User: The target is an antibiotic biosynthesis monooxygenase. Its largely helical site mixes small hydrophobic side chains with serines and positive charges. How can an antibody Fv satisfy all three?

Target: MAGTGDPIDGQVLVLTAAKASVPPSRLPALVDRAQELLSPRLEQYRRAYERLEADDDRELFLVEWGHWESLADDLEVTDRELSAIRRAHEEQLLRIGRRTDREATFETALEIREAVCIGTDSGQPHDS

Starting Fv: VH: EVTLKESGPALVKPTQTLTLTCTFSGFSLNEDGVGVGWIRQPPGKALEWLANIYSDDEIAYNPSLKNRLTISKDTSKNQVVLTMTNMDPVDTATYYCARLMALSLDVWGQGTMVTVSS VL: DIQMTQSPSSLSASVGDRVTITCLASEDITFVLAWYQQKPGKAPKLLIYAADNLESGVPSRFSGSGSGTDYTLTISSLQPEDFATYYCQQLWDWPWTFGGGTKVEIK

Predicted starting complex, target first:
């Protein structure tokens, strides 16, 4: 079984892969790798950054531009892989924006900031 | 309107190198996630993907042919070039280029028949 | 490599018939599958992308369905212009692979 890609929606993963010039099969594992880094930091993100959305499975934060680059050494991924991960998080925020009539607001925010989506269970699916 | 057109020789001798050019219009290779792929079809047989190149210069080759294929692009000319070395009669096929977008080959060229014969 | 097994390899049907073509992937391709129509001497034409999205300009009698490893193209009421060979293609992982094709003949 391929990686789960949680907390990013499957349809977002496919869209992101198309835009990032990678096969869709590679993206779930990359997203899982990012969650291994992010999950232990959830409380730090709650304290430091604006939270735009929270549900049973995930929380989405706006962070400063360059944040994903600052994580690059810890993630041990190529620049293309890092960009794919970052885009997956951005597309997830935009998907939520479209579903809640906030897309324009989120697009404006992403012009100068970045999005981080963190699962609520240390990188494992939340059962709620 | 999006169009693609293949050009190159109709006849190639065994061991020679085939060079095919895809000239396209109605889109550019500087949009995120846009690419051009090459597909071939031997007479009466199924389609086979050969290679693609994306706007961000990512390249993928069919691994069964990777030692024989080179793909490149010239974005200013709206062209993609495929080179295939050491041609053999089994490589006789119609060669297509197509736009890769949204994980599909959504617009195809008309194809060019390449015959490999001594 | 992901193998795509397409069935049947050929079929004969009358105008107005409902036609079903199936494609089986050797592993889960998570709906990343396209269907193409190819008429003799012509390039393939995209019909369906991402398993069930109809390409612009394609008649609504065409539909796609499926998930996981099993995918289906349906023509709800076959028309004379639908005489063609149909191919599925997975785009889940490189190398992208096509099914062997289904030739649809009008009785």
């Amino acid at each position: 079984m391929a990686g789960t890609g949680d907390p990013i929606d499957g349809q977002v993963l496919v869209l992101t892969a198309a835009k990032a010039s990678v096969p869709p099969s590679r993206l779930p594992a990359l997203v899982d790798r990012a969650q291994e880094l992010l999950s232990p930091r959830l409380e730090q993100y709650r304290r430091a950054y604006e939270r735009l959305e929270a549900d049973d499975d995930r929380e989405l934060f706006l962070v400063e531009w360059g944040h994903w680059e600052s994580l690059a050494d810890d993630l041990e991924v190529t620049d293309r892989e890092l960009s794919a991960i970052r885009r997956a998080h951005e597309e997830q925020l935009l998907r939520i924006g479209r579903r809640t009539d906030r897309e324009a607001t989120f697009e404006t925010a992403l012009e100068i900031r970045e999005a981080v989506c963190i699962g609520t269970d240390s990188g494992q699916p939340h059962d709620s | 309107e999006v169009t693609l057109k293949e050009s190159g020789p109709a006849l190639v001798k065994p061991t020679q190198t085939l060079t095919l050019t895809c000239t396209f219009s109605g889109f550019s290779l500087n949009e995120d996630g846009v690419g051009v792929g090459w597909i071939r079809q031997p007479p009466g047989k199924a389609l086979e993907w050969l290679a693609n190149i994306y706007s961000d210069d990512e390249i993928a080759y069919n691994p069964s042919l990777k030692n024989r294929l080179t793909i490149s692009k010239d974005t200013s000319k709206n062209q993609v070039v495929l080179t295939m070395t050491n041609m053999d009669p089994v490589d006789t096929a119609t060669y297509y280029c197509a736009r890769l977008m949204a994980l599909s080959l959504d617009v195809w060229g008309q194809g060019t028949m390449v015959t490999v014969s001594s | 490599d992901i193998q795509m097994t397409q069935s049947p390899s050929s079929l004969s049907a009358s105008v107005g018939d409902r036609v079903t073509i199936t494609c089986l992937a050797s592993e889960d391709i998570t709906f990343v599958l396209a269907w193409y129509q190819q008429k003799p001497g012509k390039a393939p034409k995209l019909l369906i992308y991402a398993a069930d999205n109809l390409e612009s300009g394609v008649p609504s009698r065409f539909s796609g369905s499926g998930s996981g490893t099993d995918y289906t193209l349906t023509i709800s009421s076959l028309q004379p212009e639908d005489f063609a060979t149909y191919y599925c293609q997975q785009l889940w992982d490189w190398p992208w692979t096509f099914g062997g094709g289904t030739k649809v003949e009008i009785k």

Expert: It has to balance packing, hydrogen bonding and charge. All structures and outcomes here are computed, and none of these antibodies was made or assayed. Numbering is sequential along each chain.

User: What does heavy-chain A102P do?

Expert: This CDR-H3 alanine only grazes target A18. Proline brings a large predicted gain and gives the new parent. It rests against target K19, as heavy-chain D32 now does, although a backbone hydrogen bond to target R80 and a contact with P24 disappear. The ring may stiffen the loop in a useful shape.

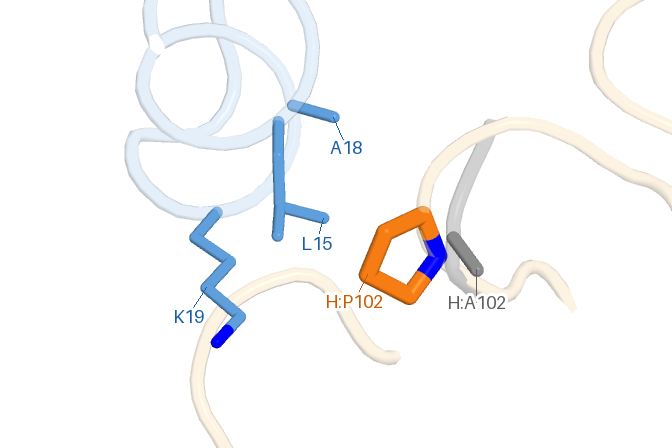
Heavy-chain A102P near target L15, A18 and K19, with the old side chain gray, the new orange and the target blue. Each close-up shows one of several predicted models, with close polar atoms joined by dashes; the description keeps to bonds found in a majority of the models.

User: And heavy-chain D56S and E58V with light-chain W94Y?

Expert: Both CDR-H2 acids contact target S21 and form salt bridges with R80, while the CDR-L3 tryptophan covers target P23. Predicted binding is reduced, so the parent stays. The S21 and P23 contacts survive, but both salt bridges go, which may account for the loss.

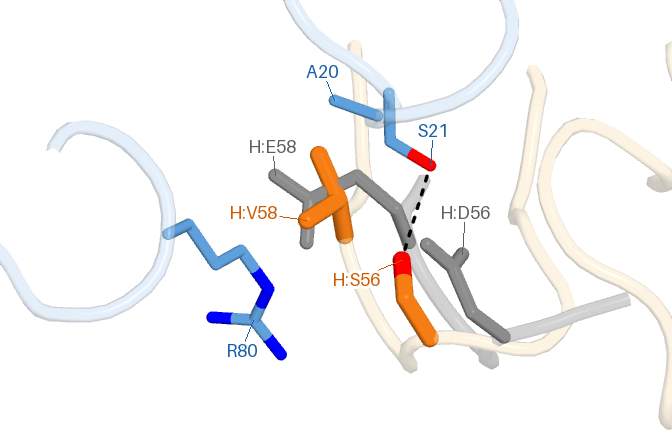
Heavy-chain D56S and E58V near target A20, S21 and R80.

User: What about light-chain D93Q alone?

Expert: This CDR-L3 aspartate hydrogen-bonds to target S25. The variant is a far poorer predicted binder. Glutamine merely brushes target P23 and S25, suggesting that the bond needs a short, charged acceptor.

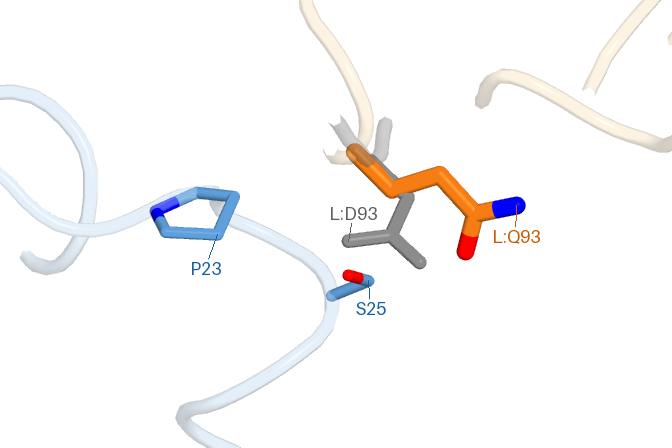
Light-chain D93Q beside target P23 and S25.

User: How do heavy-chain P102M and L103N fare with light-chain F31H?

Expert: The proline meets target K19, the leucine V14, and the CDR-L1 phenylalanine G10, Q11 and V14. The combination underperforms badly in silico, with no reliable placement on the target. Lost loop rigidity and added polarity against V14 could both contribute.

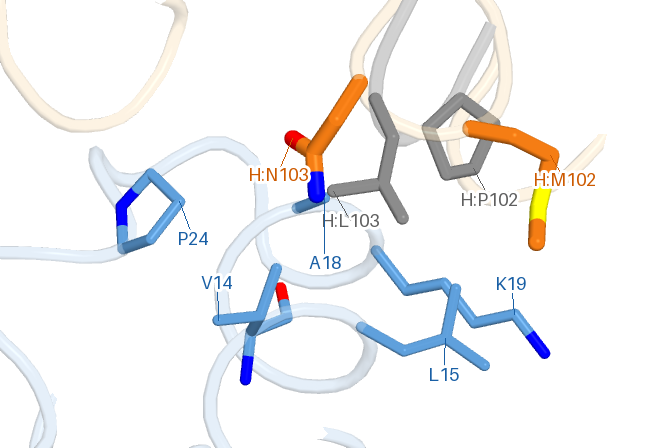
Heavy-chain P102M and L103N, overlaid on the parent's pose, near target V14, A18 and K19.

User: What if heavy-chain L103P is the only substitution?

Expert: Leucine lies against target V14, and with proline the modelled interaction gets much weaker. Proline still reaches V14, and light-chain W92 picks up target P28, but light-chain F31 and V32 lose target Q11 and V14, respectively. A second consecutive proline may distort the neighboring packing.

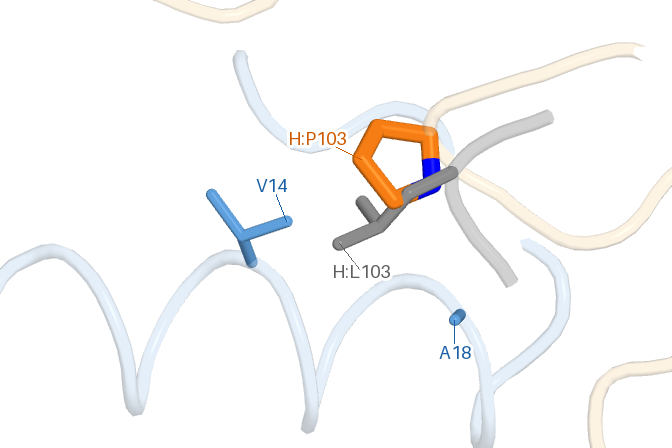
Heavy-chain L103P beside target V14 and A18.

User: What comes of heavy-chain D32Y and Y54T plus light-chain F31M?

Expert: The CDR-H1 aspartate touches target K19 and pairs with R87, the tyrosine meets target S21, and the phenylalanine covers the V14 patch. The predicted loss is large, and the binding pose becomes uncertain. Removing a salt bridge and two aromatic contacts plausibly costs too much, though their shares cannot be separated.

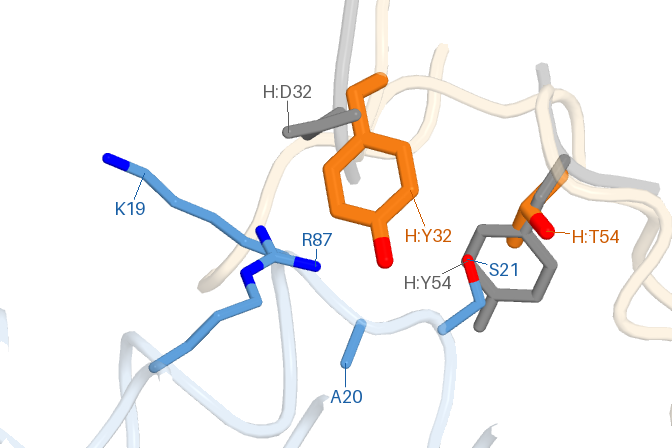
Heavy-chain D32Y and Y54T, overlaid on the parent's pose, near target K19, S21 and R87.

User: And light-chain W92L?

Expert: This CDR-L3 tryptophan lies over target P24 and S25, with backbone hydrogen bonds to S25. Predicted binding is sharply reduced, and no dependable pose emerges. Leucine is also hydrophobic, so the broad ring probably matters, perhaps by holding the backbone in place.

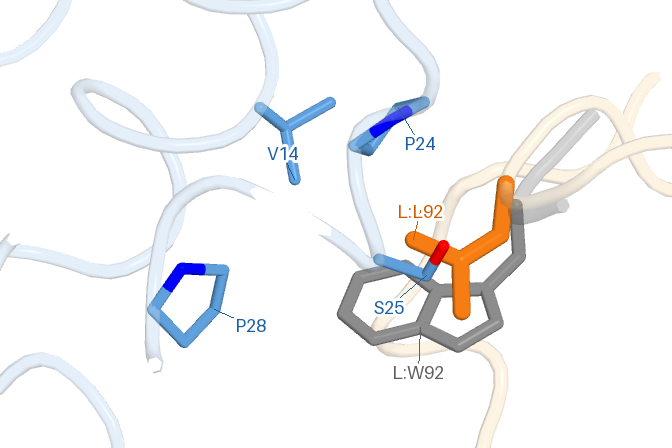
Light-chain W92L, overlaid on the parent's pose, near target P24, S25 and P28.

User: How about heavy-chain D56E and E58G with light-chain L91I?

Expert: The acids engage target S21 and R80, while the leucine hardly reaches target P24. This round yields a much poorer predicted binder whose contacts cannot be trusted. A longer acid and a flexible glycine might disturb the fit of CDR-H2.

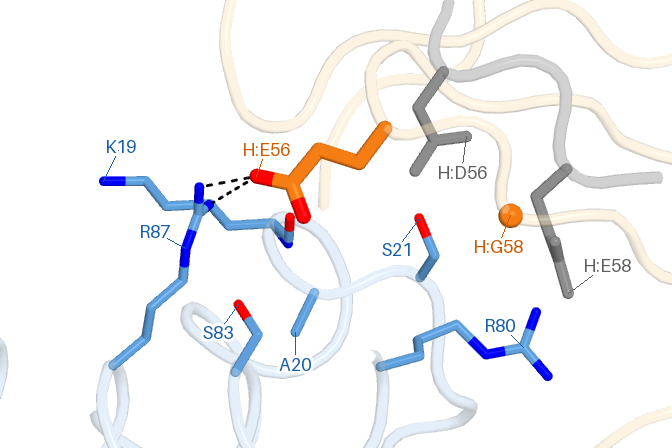
Heavy-chain D56E and E58G near target S21, R80 and R87.

User: What happens with heavy-chain E58K, L100I and S104N?

Expert: The glutamate touches target S21 and pairs with R80, and neither CDR-H3 residue has a steady target contact. The variant outperforms the parent in silico and replaces it. Lysine lies against S21 and R80 without a salt bridge, and the other two still make no lasting contact. The contacts do not explain this gain, and no single substitution can be credited.

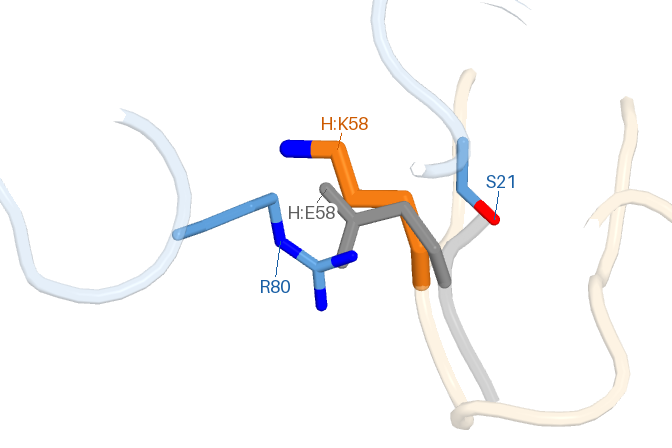
Heavy-chain E58K beside target S21 and R80.

User: From that parent, what do heavy-chain D56I and K58D with light-chain V32I do?

Expert: The aspartate bonds to target S21 and R80, the lysine touches both, and the CDR-L1 valine meets target V14. The modelled interaction gets far weaker, with no convincing pose. An acid at heavy-chain 58 apparently cannot offset the other changes, which remove polar bonds and add bulk near V14.

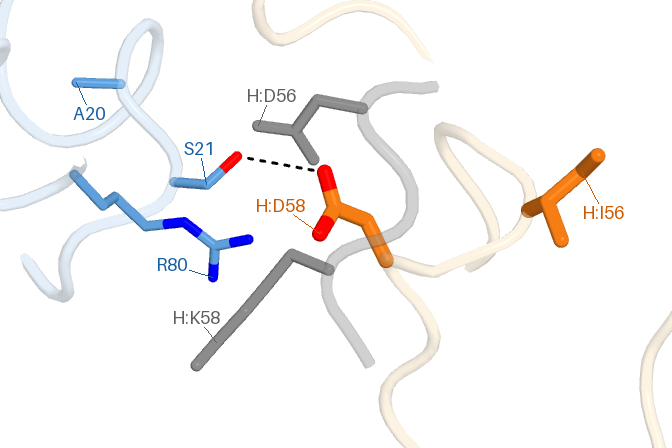
Heavy-chain D56I and K58D near target A20, S21 and R80.

User: And heavy-chain L105A with light-chain L91I and W94Y?

Expert: The first leucine has no stable target contact, the second skims target P24, and the tryptophan rests on P23. A large predicted loss follows, leaving the pose unresolved. The leucines may support the loops from within, or the smaller ring may cover P23 less well.

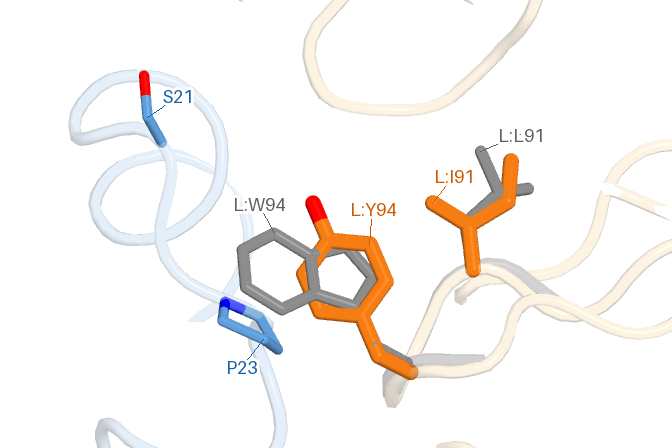
Light-chain L91I and W94Y, overlaid on the parent's pose, near target S21 and P23.

User: What about heavy-chain D56N with light-chain W92Y and W94Y?

Expert: The aspartate holds target S21 and R80, and the tryptophans span target P23 to S25. Predicted binding is greatly reduced. None of the new residues keeps a steady contact, and the Fv shifts toward target L15 and A18, losing its bonds to K19 and R87. Even conservative substitutions, taken together, seem able to dislodge it.

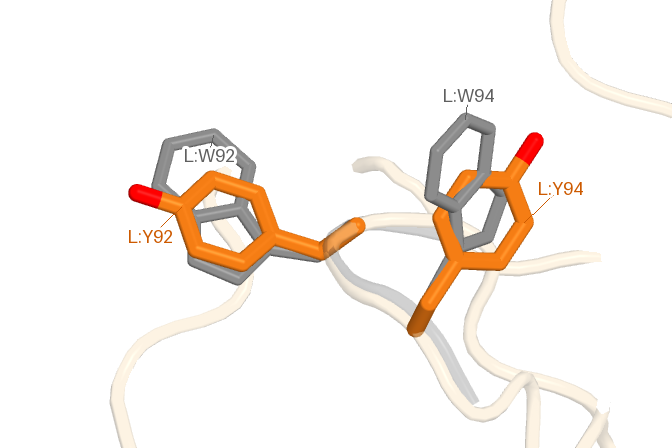
Light-chain W92Y and W94Y, with the parent overlaid on the variant's pose and no target residue close enough to draw.

User: How do light-chain F31M, V32S and W94Y fare?

Expert: Phenylalanine and valine share target V14, and tryptophan covers target P23. The variant underperforms by a wide margin in silico and cannot be placed with confidence. Thinner hydrophobic cover over both patches is a likely cause.

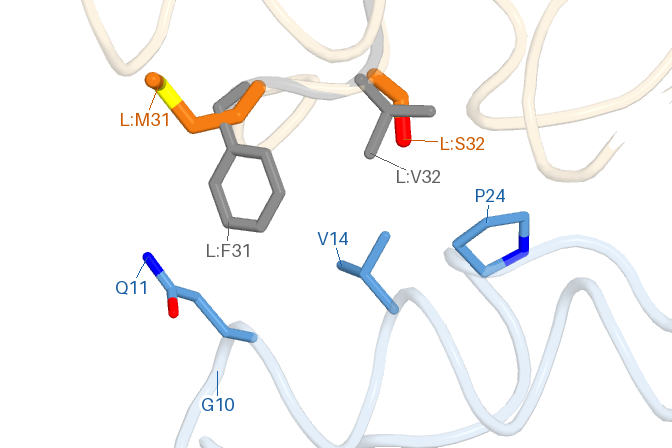
Light-chain F31M and V32S, overlaid on the parent's pose, near target G10, Q11 and V14.

User: What does heavy-chain Y54N do alone?

Expert: This CDR-H2 tyrosine leans on target S21. Asparagine makes a far poorer predicted binder, with no reliable pose. A small amide probably cannot replace the ring's packing surface.

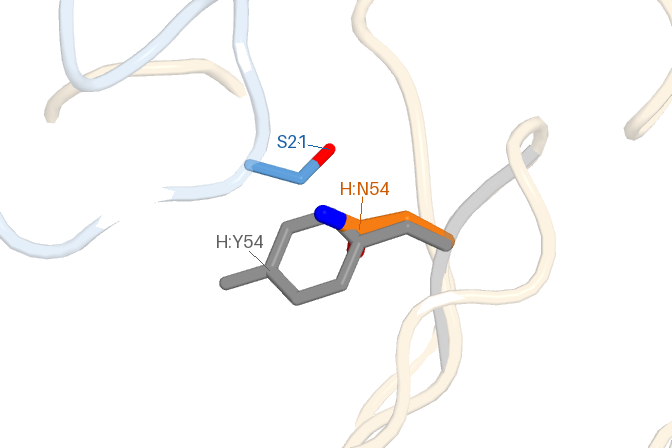
Heavy-chain Y54N, overlaid on the parent's pose, beside target S21.

User: And heavy-chain D56W?

Expert: Aspartate makes a hydrogen bond to target S21 and a salt bridge with R80. The modelled interaction gets weaker. Tryptophan finds no steady contact, suggesting that bulk cannot stand in for those polar bonds.

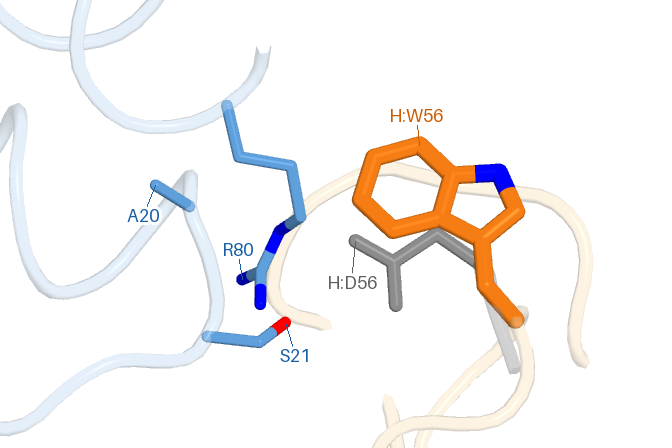
Heavy-chain D56W near target A20, S21 and R80.

User: Which design comes out best overall?

Expert: The one carrying heavy-chain A102P, E58K, L100I and S104N. It is a far better predicted binder than the start, and its interface is modelled with moderate confidence.

Final Fv: VH: EVTLKESGPALVKPTQTLTLTCTFSGFSLNEDGVGVGWIRQPPGKALEWLANIYSDDKIAYNPSLKNRLTISKDTSKNQVVLTMTNMDPVDTATYYCARIMPLNLDVWGQGTMVTVSS VL: DIQMTQSPSSLSASVGDRVTITCLASEDITFVLAWYQQKPGKAPKLLIYAADNLESGVPSRFSGSGSGTDYTLTISSLQPEDFATYYCQQLWDWPWTFGGGTKVEIK

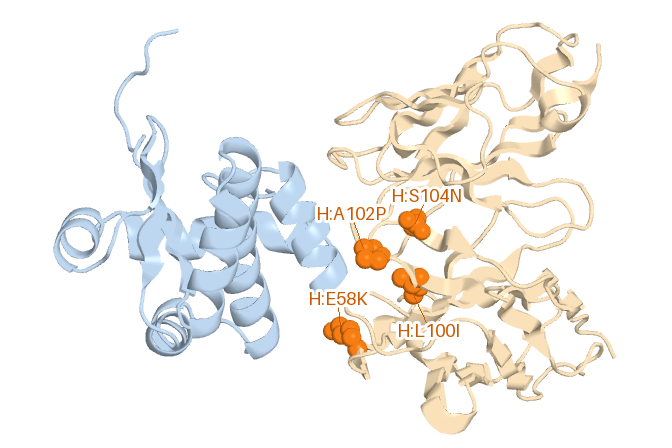
The whole final complex, with the target pale blue, the binder pale orange and side chains that differ from the start as orange spheres.

User: So what does this target want from a binder?

Expert: In the heavy chain, the predictions favor proline at 102 against target K19, an aromatic ring at 54 over target S21, leucine at 103 on target V14, and aspartate at 56 for target S21 and R80. Heavy-chain 58 need not be acidic. In the light chain, they favor tryptophan at 92 over target P24 and S25, and aspartate at 93, which bonds to target S25 and, in the final model, R26.

The evidence is less direct for heavy-chain D32 at target R87, light-chain F31 and V32 at target V14, and light-chain W94 at target P23, since these change only in combinations. The predictions argue against shrinking the aromatics, putting polar groups against V14, replacing the interface aspartates, or adding a second proline at heavy-chain 103.